# Fitting a nanobody to the helix and strand of a DUF4177 protein

How does a binder grip a surface where oily and charged side chains sit side by side? On this DUF4177 domain-containing protein from Bacillota, a helix lies against a strand, with hydrophobic residues between them and acids, bases and amides around the rim. A binder has to cover the nonpolar part without stranding polar groups that would otherwise face water.

The target sequence: MYKTIVVKYSPKAKEMAARIEDVANQMEQEGFELVSCSITPSSKGILVFRQIKTPQPTEVCEHEKG

The starting nanobody: DVQLVESGGGLVQAGGSLRVSCAASGRSVSTLNMGWFRQAPGKEREFVAAIISSDGRTYYADSVKGRFTISRDSAKNTVYLQMNSLKPEDTAVYYCAALIVVEEGDDAIQPNPLYWGQGTQVTVSS

Backbone model:
């Protein structure tokens, strides 16, 4: 299942990036992964998300334990 | 999965008050941005109110400011919409939603509904 969210223009790239990150983190809490981010001619961000059905273990940043 | 169930709708006379409730399951309302929308017959669904999970800030459509109050009760995992000074124009199906929110400065948000309830009918007679 895909969802799209439009992020409003910000004149500063760091502010745009922060808005995108905030949306992505909110969506991650709901089980969605950011798939694409595009910028329109009006400088709005279109974020495309895909629902992940069973991602739980994903990765193990820790190596074999100790 | 988040599930949202609205209740408390009904028939009320103009000038009256009514509180609708939205019981959430699957997630705590303290971690979700939550909102209310409404749809009158023949019209598109419109935003009514939202409450932000992180700080509890509230936002309202201009048409309801001063008359409606959104609140939450984390112990009951429920969000409320207190509707006072009701008008016939407030007649609609009221929907609860969990939101992804993009804040637009101090006074505005862009609400993005992710999960919807089934709605509760509110009818205001003149």
């Amino acid at each position: 299942m895909y969802k799209t969210i439009v992020v409003k223009y910000s004149p500063k790239a760091k502010e745009m990036a922060a808005r995108i990150e905030d949306v992505a983190n909110q969506m991650e809490q709901e089980g969605f992964e950011l798939v694409s981010c595009s910028i329109t001619p009006s400088s709005k961000g279109i974020l495309v998300f895909r629902q992940i059905k069973t991602p739980q273990p994903t990765e193990v940043c820790e190596h074999e334990k100790g | 999965d988040v599930q949202l169930v609205e209740s408390g709708g009904g028939l009320v006379q103009a000038g009256g008050s009514l509180r609708v409730s939205c019981a959430a399951s699957g997630r705590s309302v303290s971690t979700l941005n939550m909102g209310w929308f409404r749809q009158a017959p023949g019209k598109e669904r419109e935003f009514v109110a939202a409450i932000i999970s992180s700080d509890g800030r509230t936002y309202y459509a201009d048409s309801v400011k001063g008359r409606f109050t959104i609140s939450r009760d984390s112990a009951k995992n429920t969000v409320y919409l207190q509707m006072n000074s009701l008008k016939p124009e407030d007649t609609a199906v009221y929907y609860c939603a969990a939101l992804i929110v993009v804040e637009e400065g101090d006074d505005a948000i862009q609400p993005n509904p992710l999960y919807w309830g089934q709605g509760t009918q509110v009818t205001v007679s003149s």

All structures and binding outcomes here were computed, not measured. Residues are numbered sequentially along each chain, rather than by an antibody convention.

At the start, the nanobody's CDR3 loop made most of the contacts. Its I100 lay against the target's I5, Q26 and M27, and its L114 against K3, M27, E30 and F32. From CDR1, R27 formed a salt bridge with the target's E30, and N33 hydrogen-bonded to Q26. Each mutant was built on the baseline, the best design up to that point, and compared with it.

## V to I at position 102

Isoleucine at CDR3 position 102 left the ranking essentially unchanged. Valine had only grazed the target's I5, V6 and V23, whereas isoleucine rested against V7, R19 and V23. The binder's I100 also reached V23, but its Y115 lost a hydrogen bond to E30. The gains and the loss may have cancelled, and the baseline kept valine.

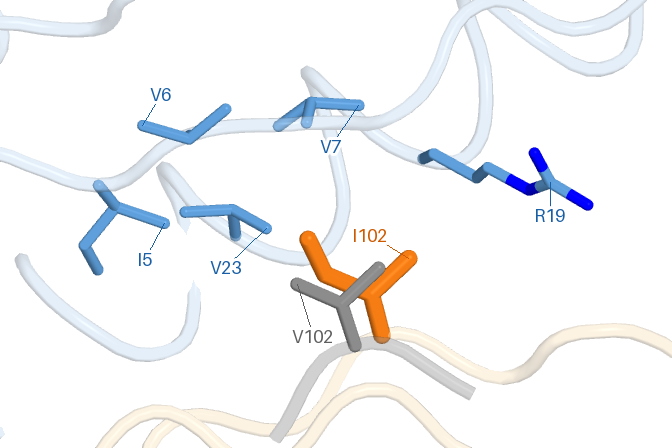
V to I at position 102 beside target I5, V6, V7, R19 and V23, with the old side chain gray, the new one orange and target residues blue. In every panel, a dashed line is a polar contact in that particular model; the discussion ignores those that don't recur across predictions.

## I to Q at position 100

With glutamine at position 100, the mutant was predicted to bind more weakly. Isoleucine had covered the target's I5, Q26 and M27, and without it no reliable binding arrangement emerged. A polar amide is probably a poor cover for this largely nonpolar patch.

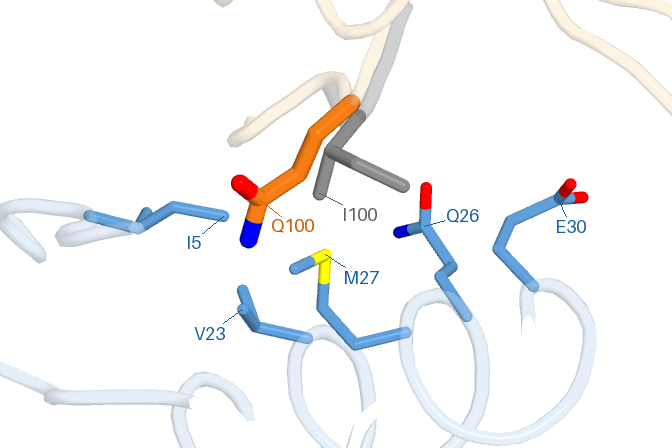
I to Q at position 100, overlaid on the baseline pose near target I5, V23, Q26, M27 and E30.

## L to I at position 114 and Y to H at position 115

Isoleucine at 114 and histidine at 115 together ranked about level with the baseline. I114 touched the same target residues as leucine: K3, M27, E30 and F32. H115 preserved tyrosine's hydrogen bond to E30, though not its packing there. These similar side chains seemed to do much the same jobs, and neither was adopted.

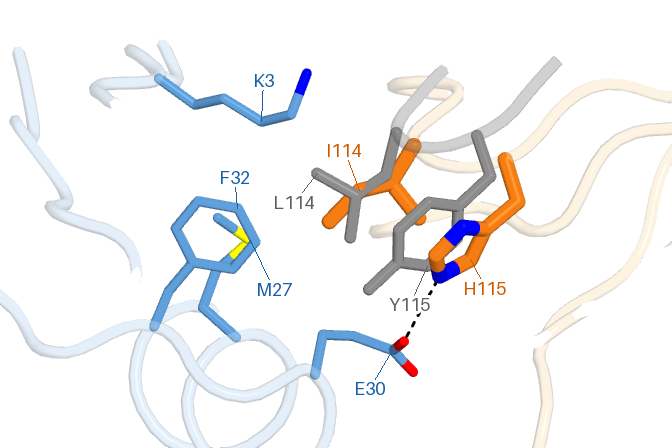
L to I at position 114 and Y to H at position 115, with target K3, M27, E30 and F32.

## L to F at position 99

Phenylalanine at CDR3 position 99 ranked lower. Leucine had merely brushed the target's Q26, so lost contacts hardly explain why the mutant's placement became uncertain. The ring may have disturbed the loop's own shape.

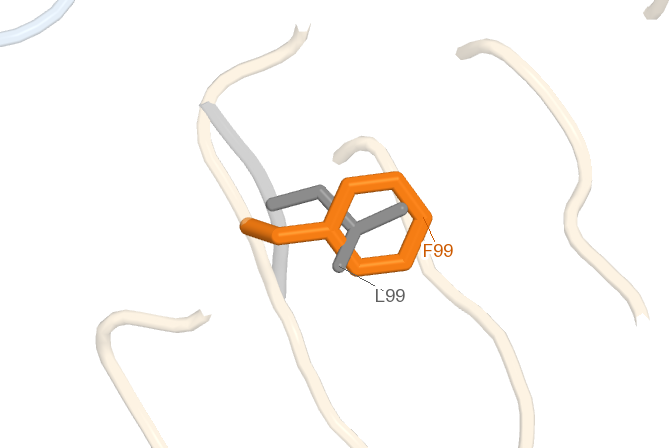
L to F at position 99, with no target residue near enough to draw.

## R to Y at position 27, V to Y at position 101 and E to Y at position 104

Placing tyrosines at 27, 101 and 104 weakened predicted binding. In the baseline, R27 had bonded to the target's E30 and the backbone of Q29, V101's backbone had bonded to Q26, and E104 had leaned on K8. The mutant could not be positioned with confidence, and no single mutation could be blamed.

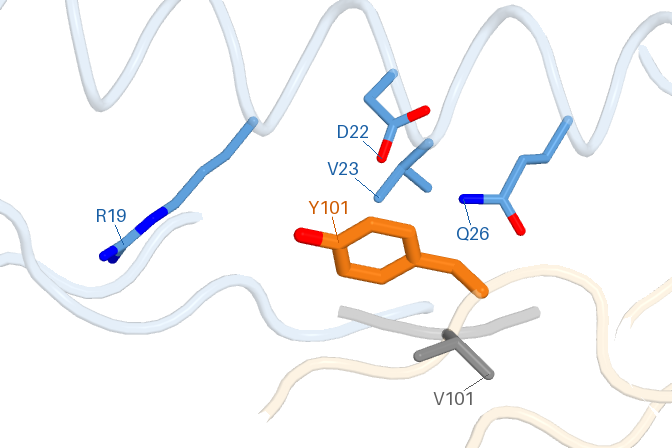
V to Y at position 101, overlaid on the baseline pose near target R19, D22, V23 and Q26.

## L to I at position 99, N to S at position 112 and L to K at position 114

The mutant carrying I99, S112 and K114 ranked lower and had no dependable pose. Serine shortened a side chain that had rested on the target's I5. Lysine brought a charge to the nonpolar M27 and F32, close to the target's own positive K3. Either could have been costly.

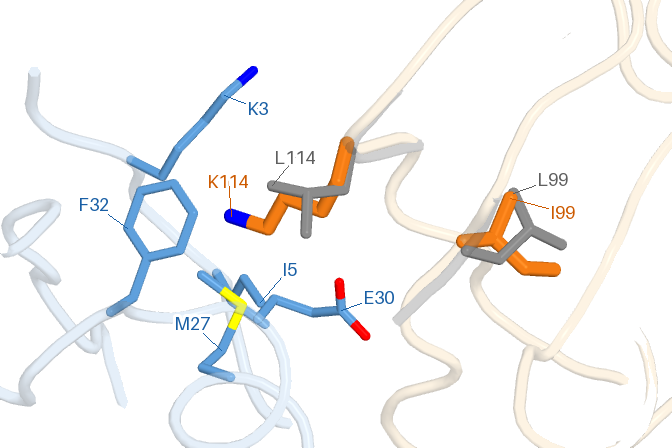
L to K at position 114 and L to I at position 99, overlaid on the baseline pose near target K3, I5, M27, E30 and F32.

## L to Y at position 99 and L to V at position 114

Tyrosine at 99 with valine at 114 was expected to bind more weakly, and the complex was left unresolved. The pair put another ring at 99 while shortening the side chain that had covered the target's M27 and F32. Their effects could not be separated here.

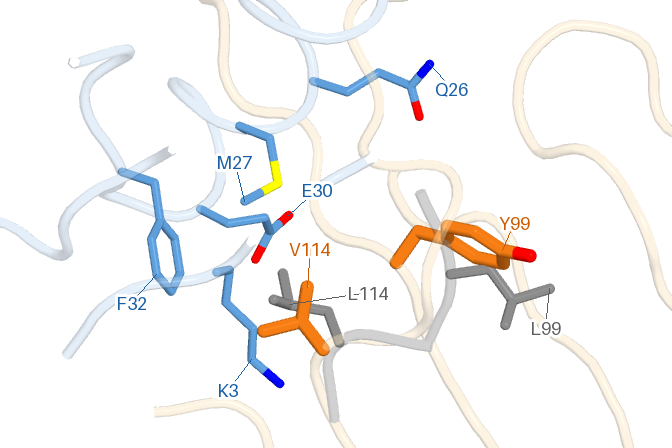
L to V at position 114 and L to Y at position 99, overlaid on the baseline pose near target K3, Q26, M27, E30 and F32.

## N to Y at position 33 and L to F at position 99

Combining Y33 with F99 also ranked below the baseline, with no trustworthy pose. It removed the asparagine that had hydrogen-bonded to the target's Q26. Since F99 had already ranked lower alone, this said little about position 33.

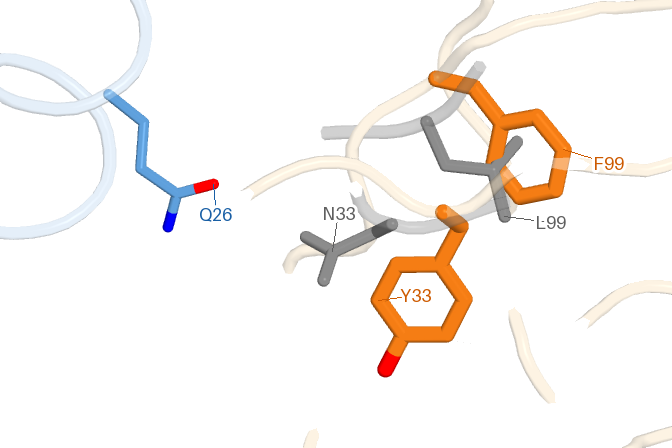
N to Y at position 33 and L to F at position 99, with target Q26.

## P to D at position 113

With aspartate at CDR3 position 113, predicted binding was weaker and the binder's location unclear. Proline had scarcely reached the target's K3. An acid near a lysine might look attractive, but proline's rigid ring may have been needed to orient the neighboring N112 and L114.

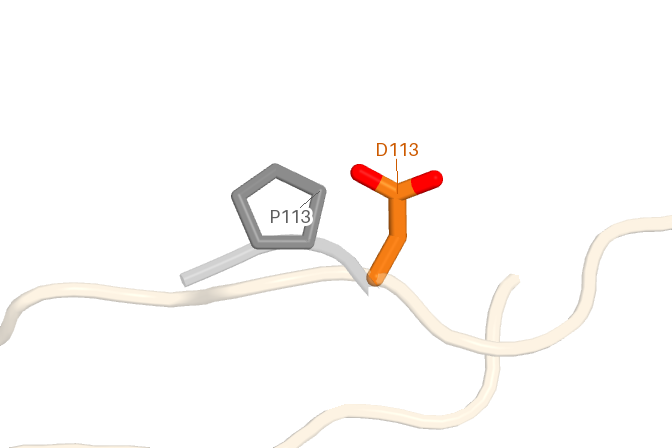
P to D at position 113, with no target residue within drawing range.

## Q to I at position 110, N to L at position 112 and Y to A at position 115

Introducing I110, L112 and A115 lowered the ranking. The original residues had hydrogen-bonded to the target's V6 backbone, rested on I5 and hydrogen-bonded to E30, respectively. None of the new side chains could form hydrogen bonds, which may be why no convincing complex appeared.

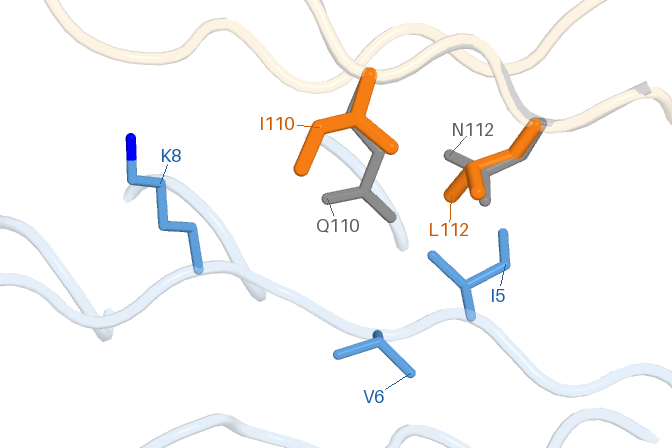
Q to I at position 110 and N to L at position 112, overlaid on the baseline pose near target I5, V6 and K8.

## V to H at position 101, V to M at position 102 and E to Q at position 104

The combination of H101, M102 and Q104 was predicted to bind more weakly, without a settled pose. This stretch had bonded to the target's Q26 through its backbone and touched K8. Replacing both valines may have reshaped it, though the old contacts pointed to no clear cause.

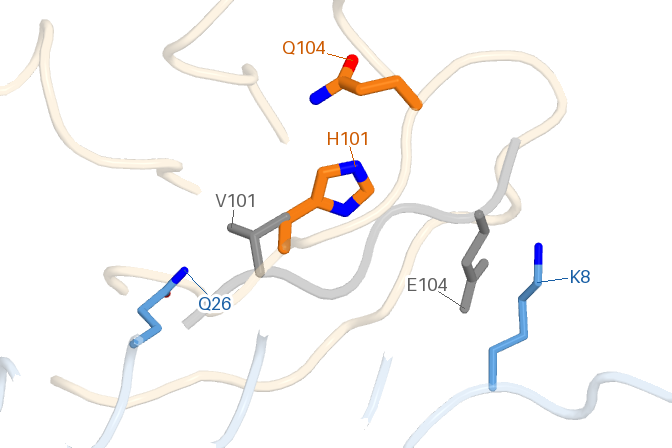
V to H at position 101 and E to Q at position 104, with target K8 and Q26.

## L to I at position 99

On its own, isoleucine at 99 made no appreciable difference to the ranking. Like leucine, it just skimmed the target's Q26. The position apparently tolerated a similar aliphatic residue, which suggests that the earlier I99, S112 and K114 mutant had suffered from its other mutations. Leucine stayed.

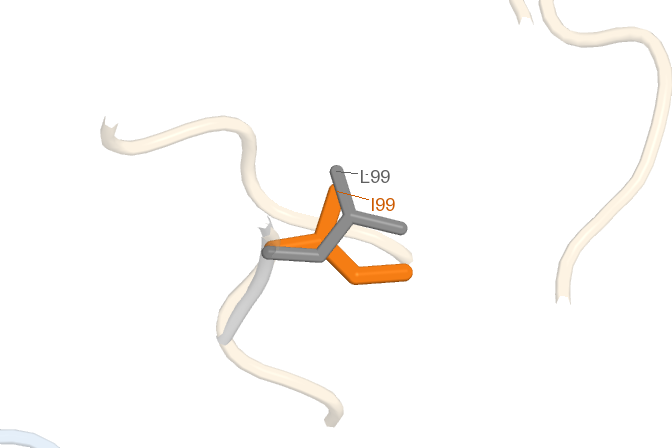
L to I at position 99, with no target residue close enough to show.

## V to P at position 101

Proline at 101 ranked lower and yielded no credible pose. Valine had hydrogen-bonded to the target's Q26 through its backbone. Proline lacks a backbone NH and restricts the chain's angles, and either feature could have upset that bond.

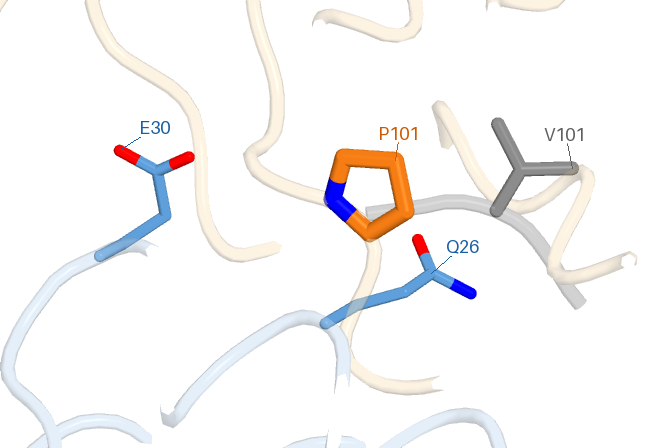
V to P at position 101, overlaid on the baseline pose near target Q26 and E30.

## L to R at position 32

Arginine at CDR1 position 32 was predicted to bind more tightly. Leucine had hardly met the target's E30, but the long, positive arginine formed a salt bridge with it. The binder's R27 also settled against Q29, while Y115 lost its hydrogen bond to E30. The new charge pair was the likely benefit, and this mutant became the baseline.

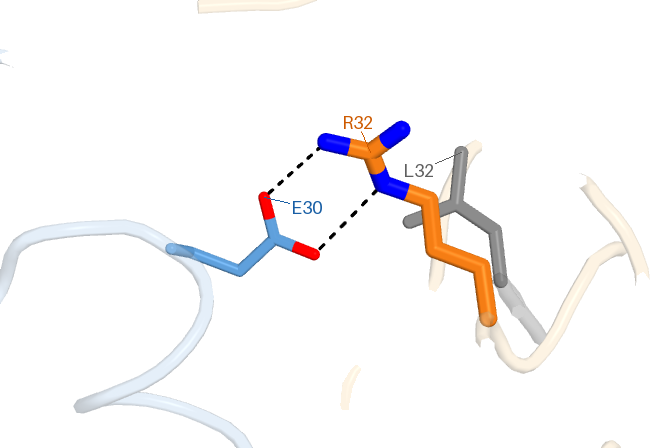
L to R at position 32, with target E30.

## R to K at position 32, V to T at position 101 and L to N at position 114

Changing to K32, T101 and N114 ranked below the new baseline and left the pose in doubt. Lysine kept the charge that had paired with the target's E30, and threonine resembled valine in shape. Asparagine, small and polar where leucine had covered M27 and F32, was a plausible but unproven culprit.

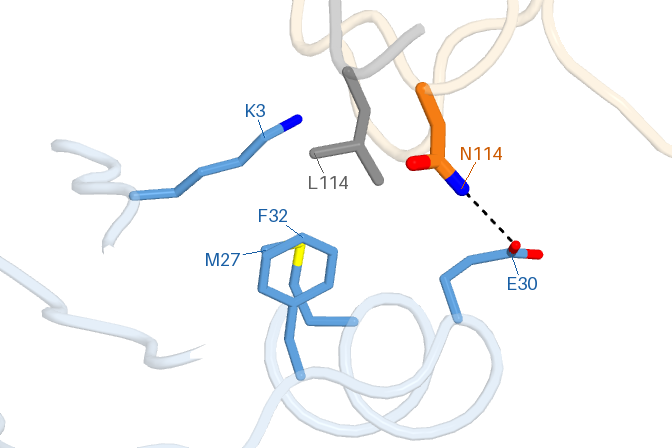
L to N at position 114, with target K3, M27, E30 and F32.

## L to V at position 114

Valine alone at 114 was predicted to bind more weakly. It still touched the target's K3, M27 and E30 but no longer reached F32, and a new hydrogen bond from the binder's Y115 to the E30 backbone did not compensate. Reach seemed to matter here as well as hydrophobicity, so leucine remained.

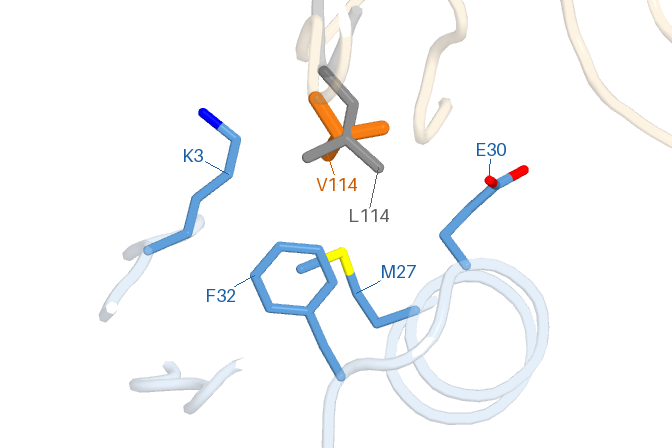
L to V at position 114, with target K3, M27, E30 and F32.

## R to Y at position 27 and E to L at position 104

Tyrosine at 27 paired with leucine at 104 ranked higher. Y27 made no persistent contact, giving up arginine's hold on the target's Q29 and E30, while L104 lay against K8 as glutamate had. Elsewhere, the binder's R32 gained packing on Q29, I100 on V23 and V102 on V7.

With R32 already pairing with E30, R27 may have become dispensable. Neither mutation could be credited separately, and both entered the baseline.

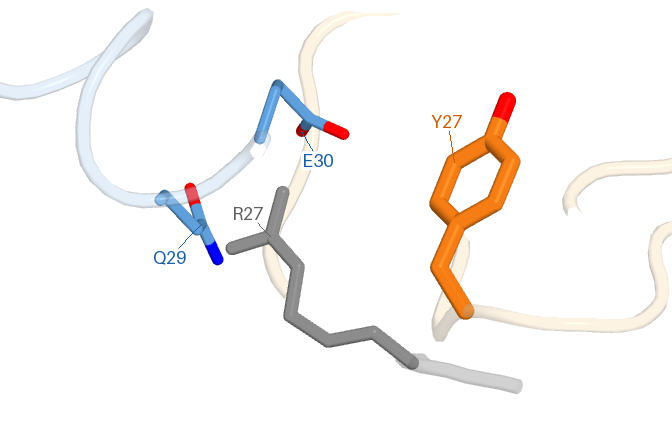
R to Y at position 27, with target Q29 and E30.

## E to F at position 103, L to Y at position 104 and L to F at position 114

With F103, Y104 and F114, the mutant was predicted to bind more tightly, and all three were kept. Y104 retained the packing on the target's K8, hydrogen-bonded to its backbone and also lay against R19. F114 covered the same residues as leucine, including F32. F103 only grazed R19 and D22, much as glutamate had grazed R19.

The binder's I100 lost touch with V23, and Q110 lost a bond to the K8 backbone. Tyrosine's ring suits the long carbon stems of lysine and arginine, but the gain belonged to the three mutations as a group.

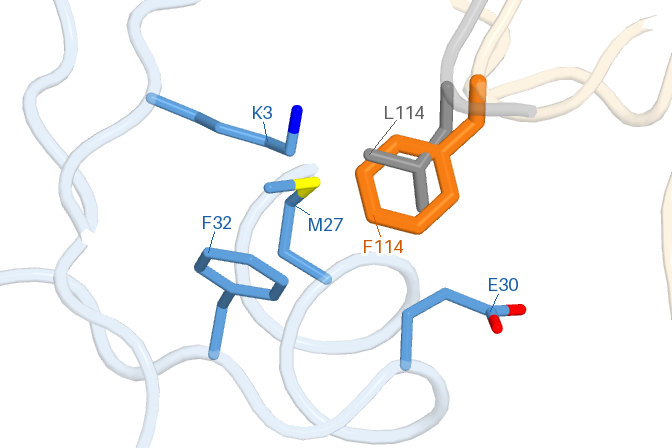
L to F at position 114, with target K3, M27, E30 and F32.

## The resulting design

That last mutant was the best overall and ranked far higher than the start, although its predicted interface was only moderately confident. It carried Y27, R32, F103, Y104 and F114. In the final model, Y27 did pack against and hydrogen-bond to the target's E30, and the binder's T31 backbone bonded to Q29.

The final sequence: DVQLVESGGGLVQAGGSLRVSCAASGYSVSTRNMGWFRQAPGKEREFVAAIISSDGRTYYADSVKGRFTISRDSAKNTVYLQMNSLKPEDTAVYYCAALIVVFYGDDAIQPNPFYWGQGTQVTVSS

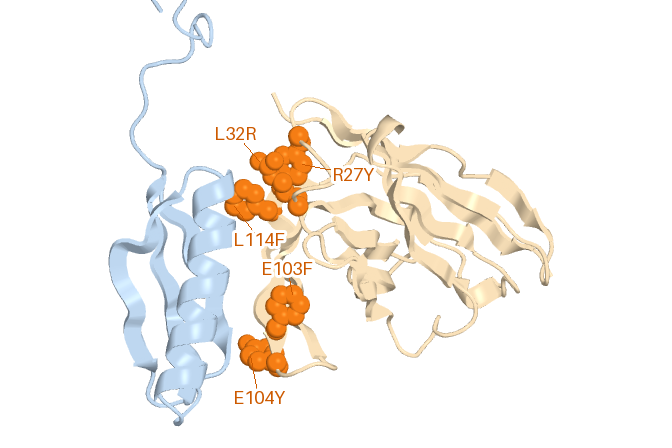
The whole final complex, with the target pale blue, the binder pale orange and side chains that differ from the start as orange spheres.

## What this target wants from a binder

The predictions favor hydrophobic cover between helix and strand. That means isoleucine at binder position 100, over the target's I5 and M27, and a nonpolar side chain at 114 large enough to reach F32. Leucine, isoleucine and phenylalanine all reached it. Valine or isoleucine suits 102, near the target's V7.

At the rim, the predictions favor arginine at 32 to pair with the target's E30, the only gain traced to a single mutation. Tyrosine at 104 fits against K8 and R19, though its support comes from a combined mutant. The final model also retains hydrogen bonds from the binder's N33 and V101 backbone to Q26 and from Q110 to the V6 backbone, along with N112's packing on I5.

The mutations to avoid are glutamine at 100, valine at 114 and, less certainly, polar residues at 114. Phenylalanine at 99, proline at 101 and aspartate at 113 are also disfavored, perhaps because CDR3 must keep its shape to present the side chains that meet the target.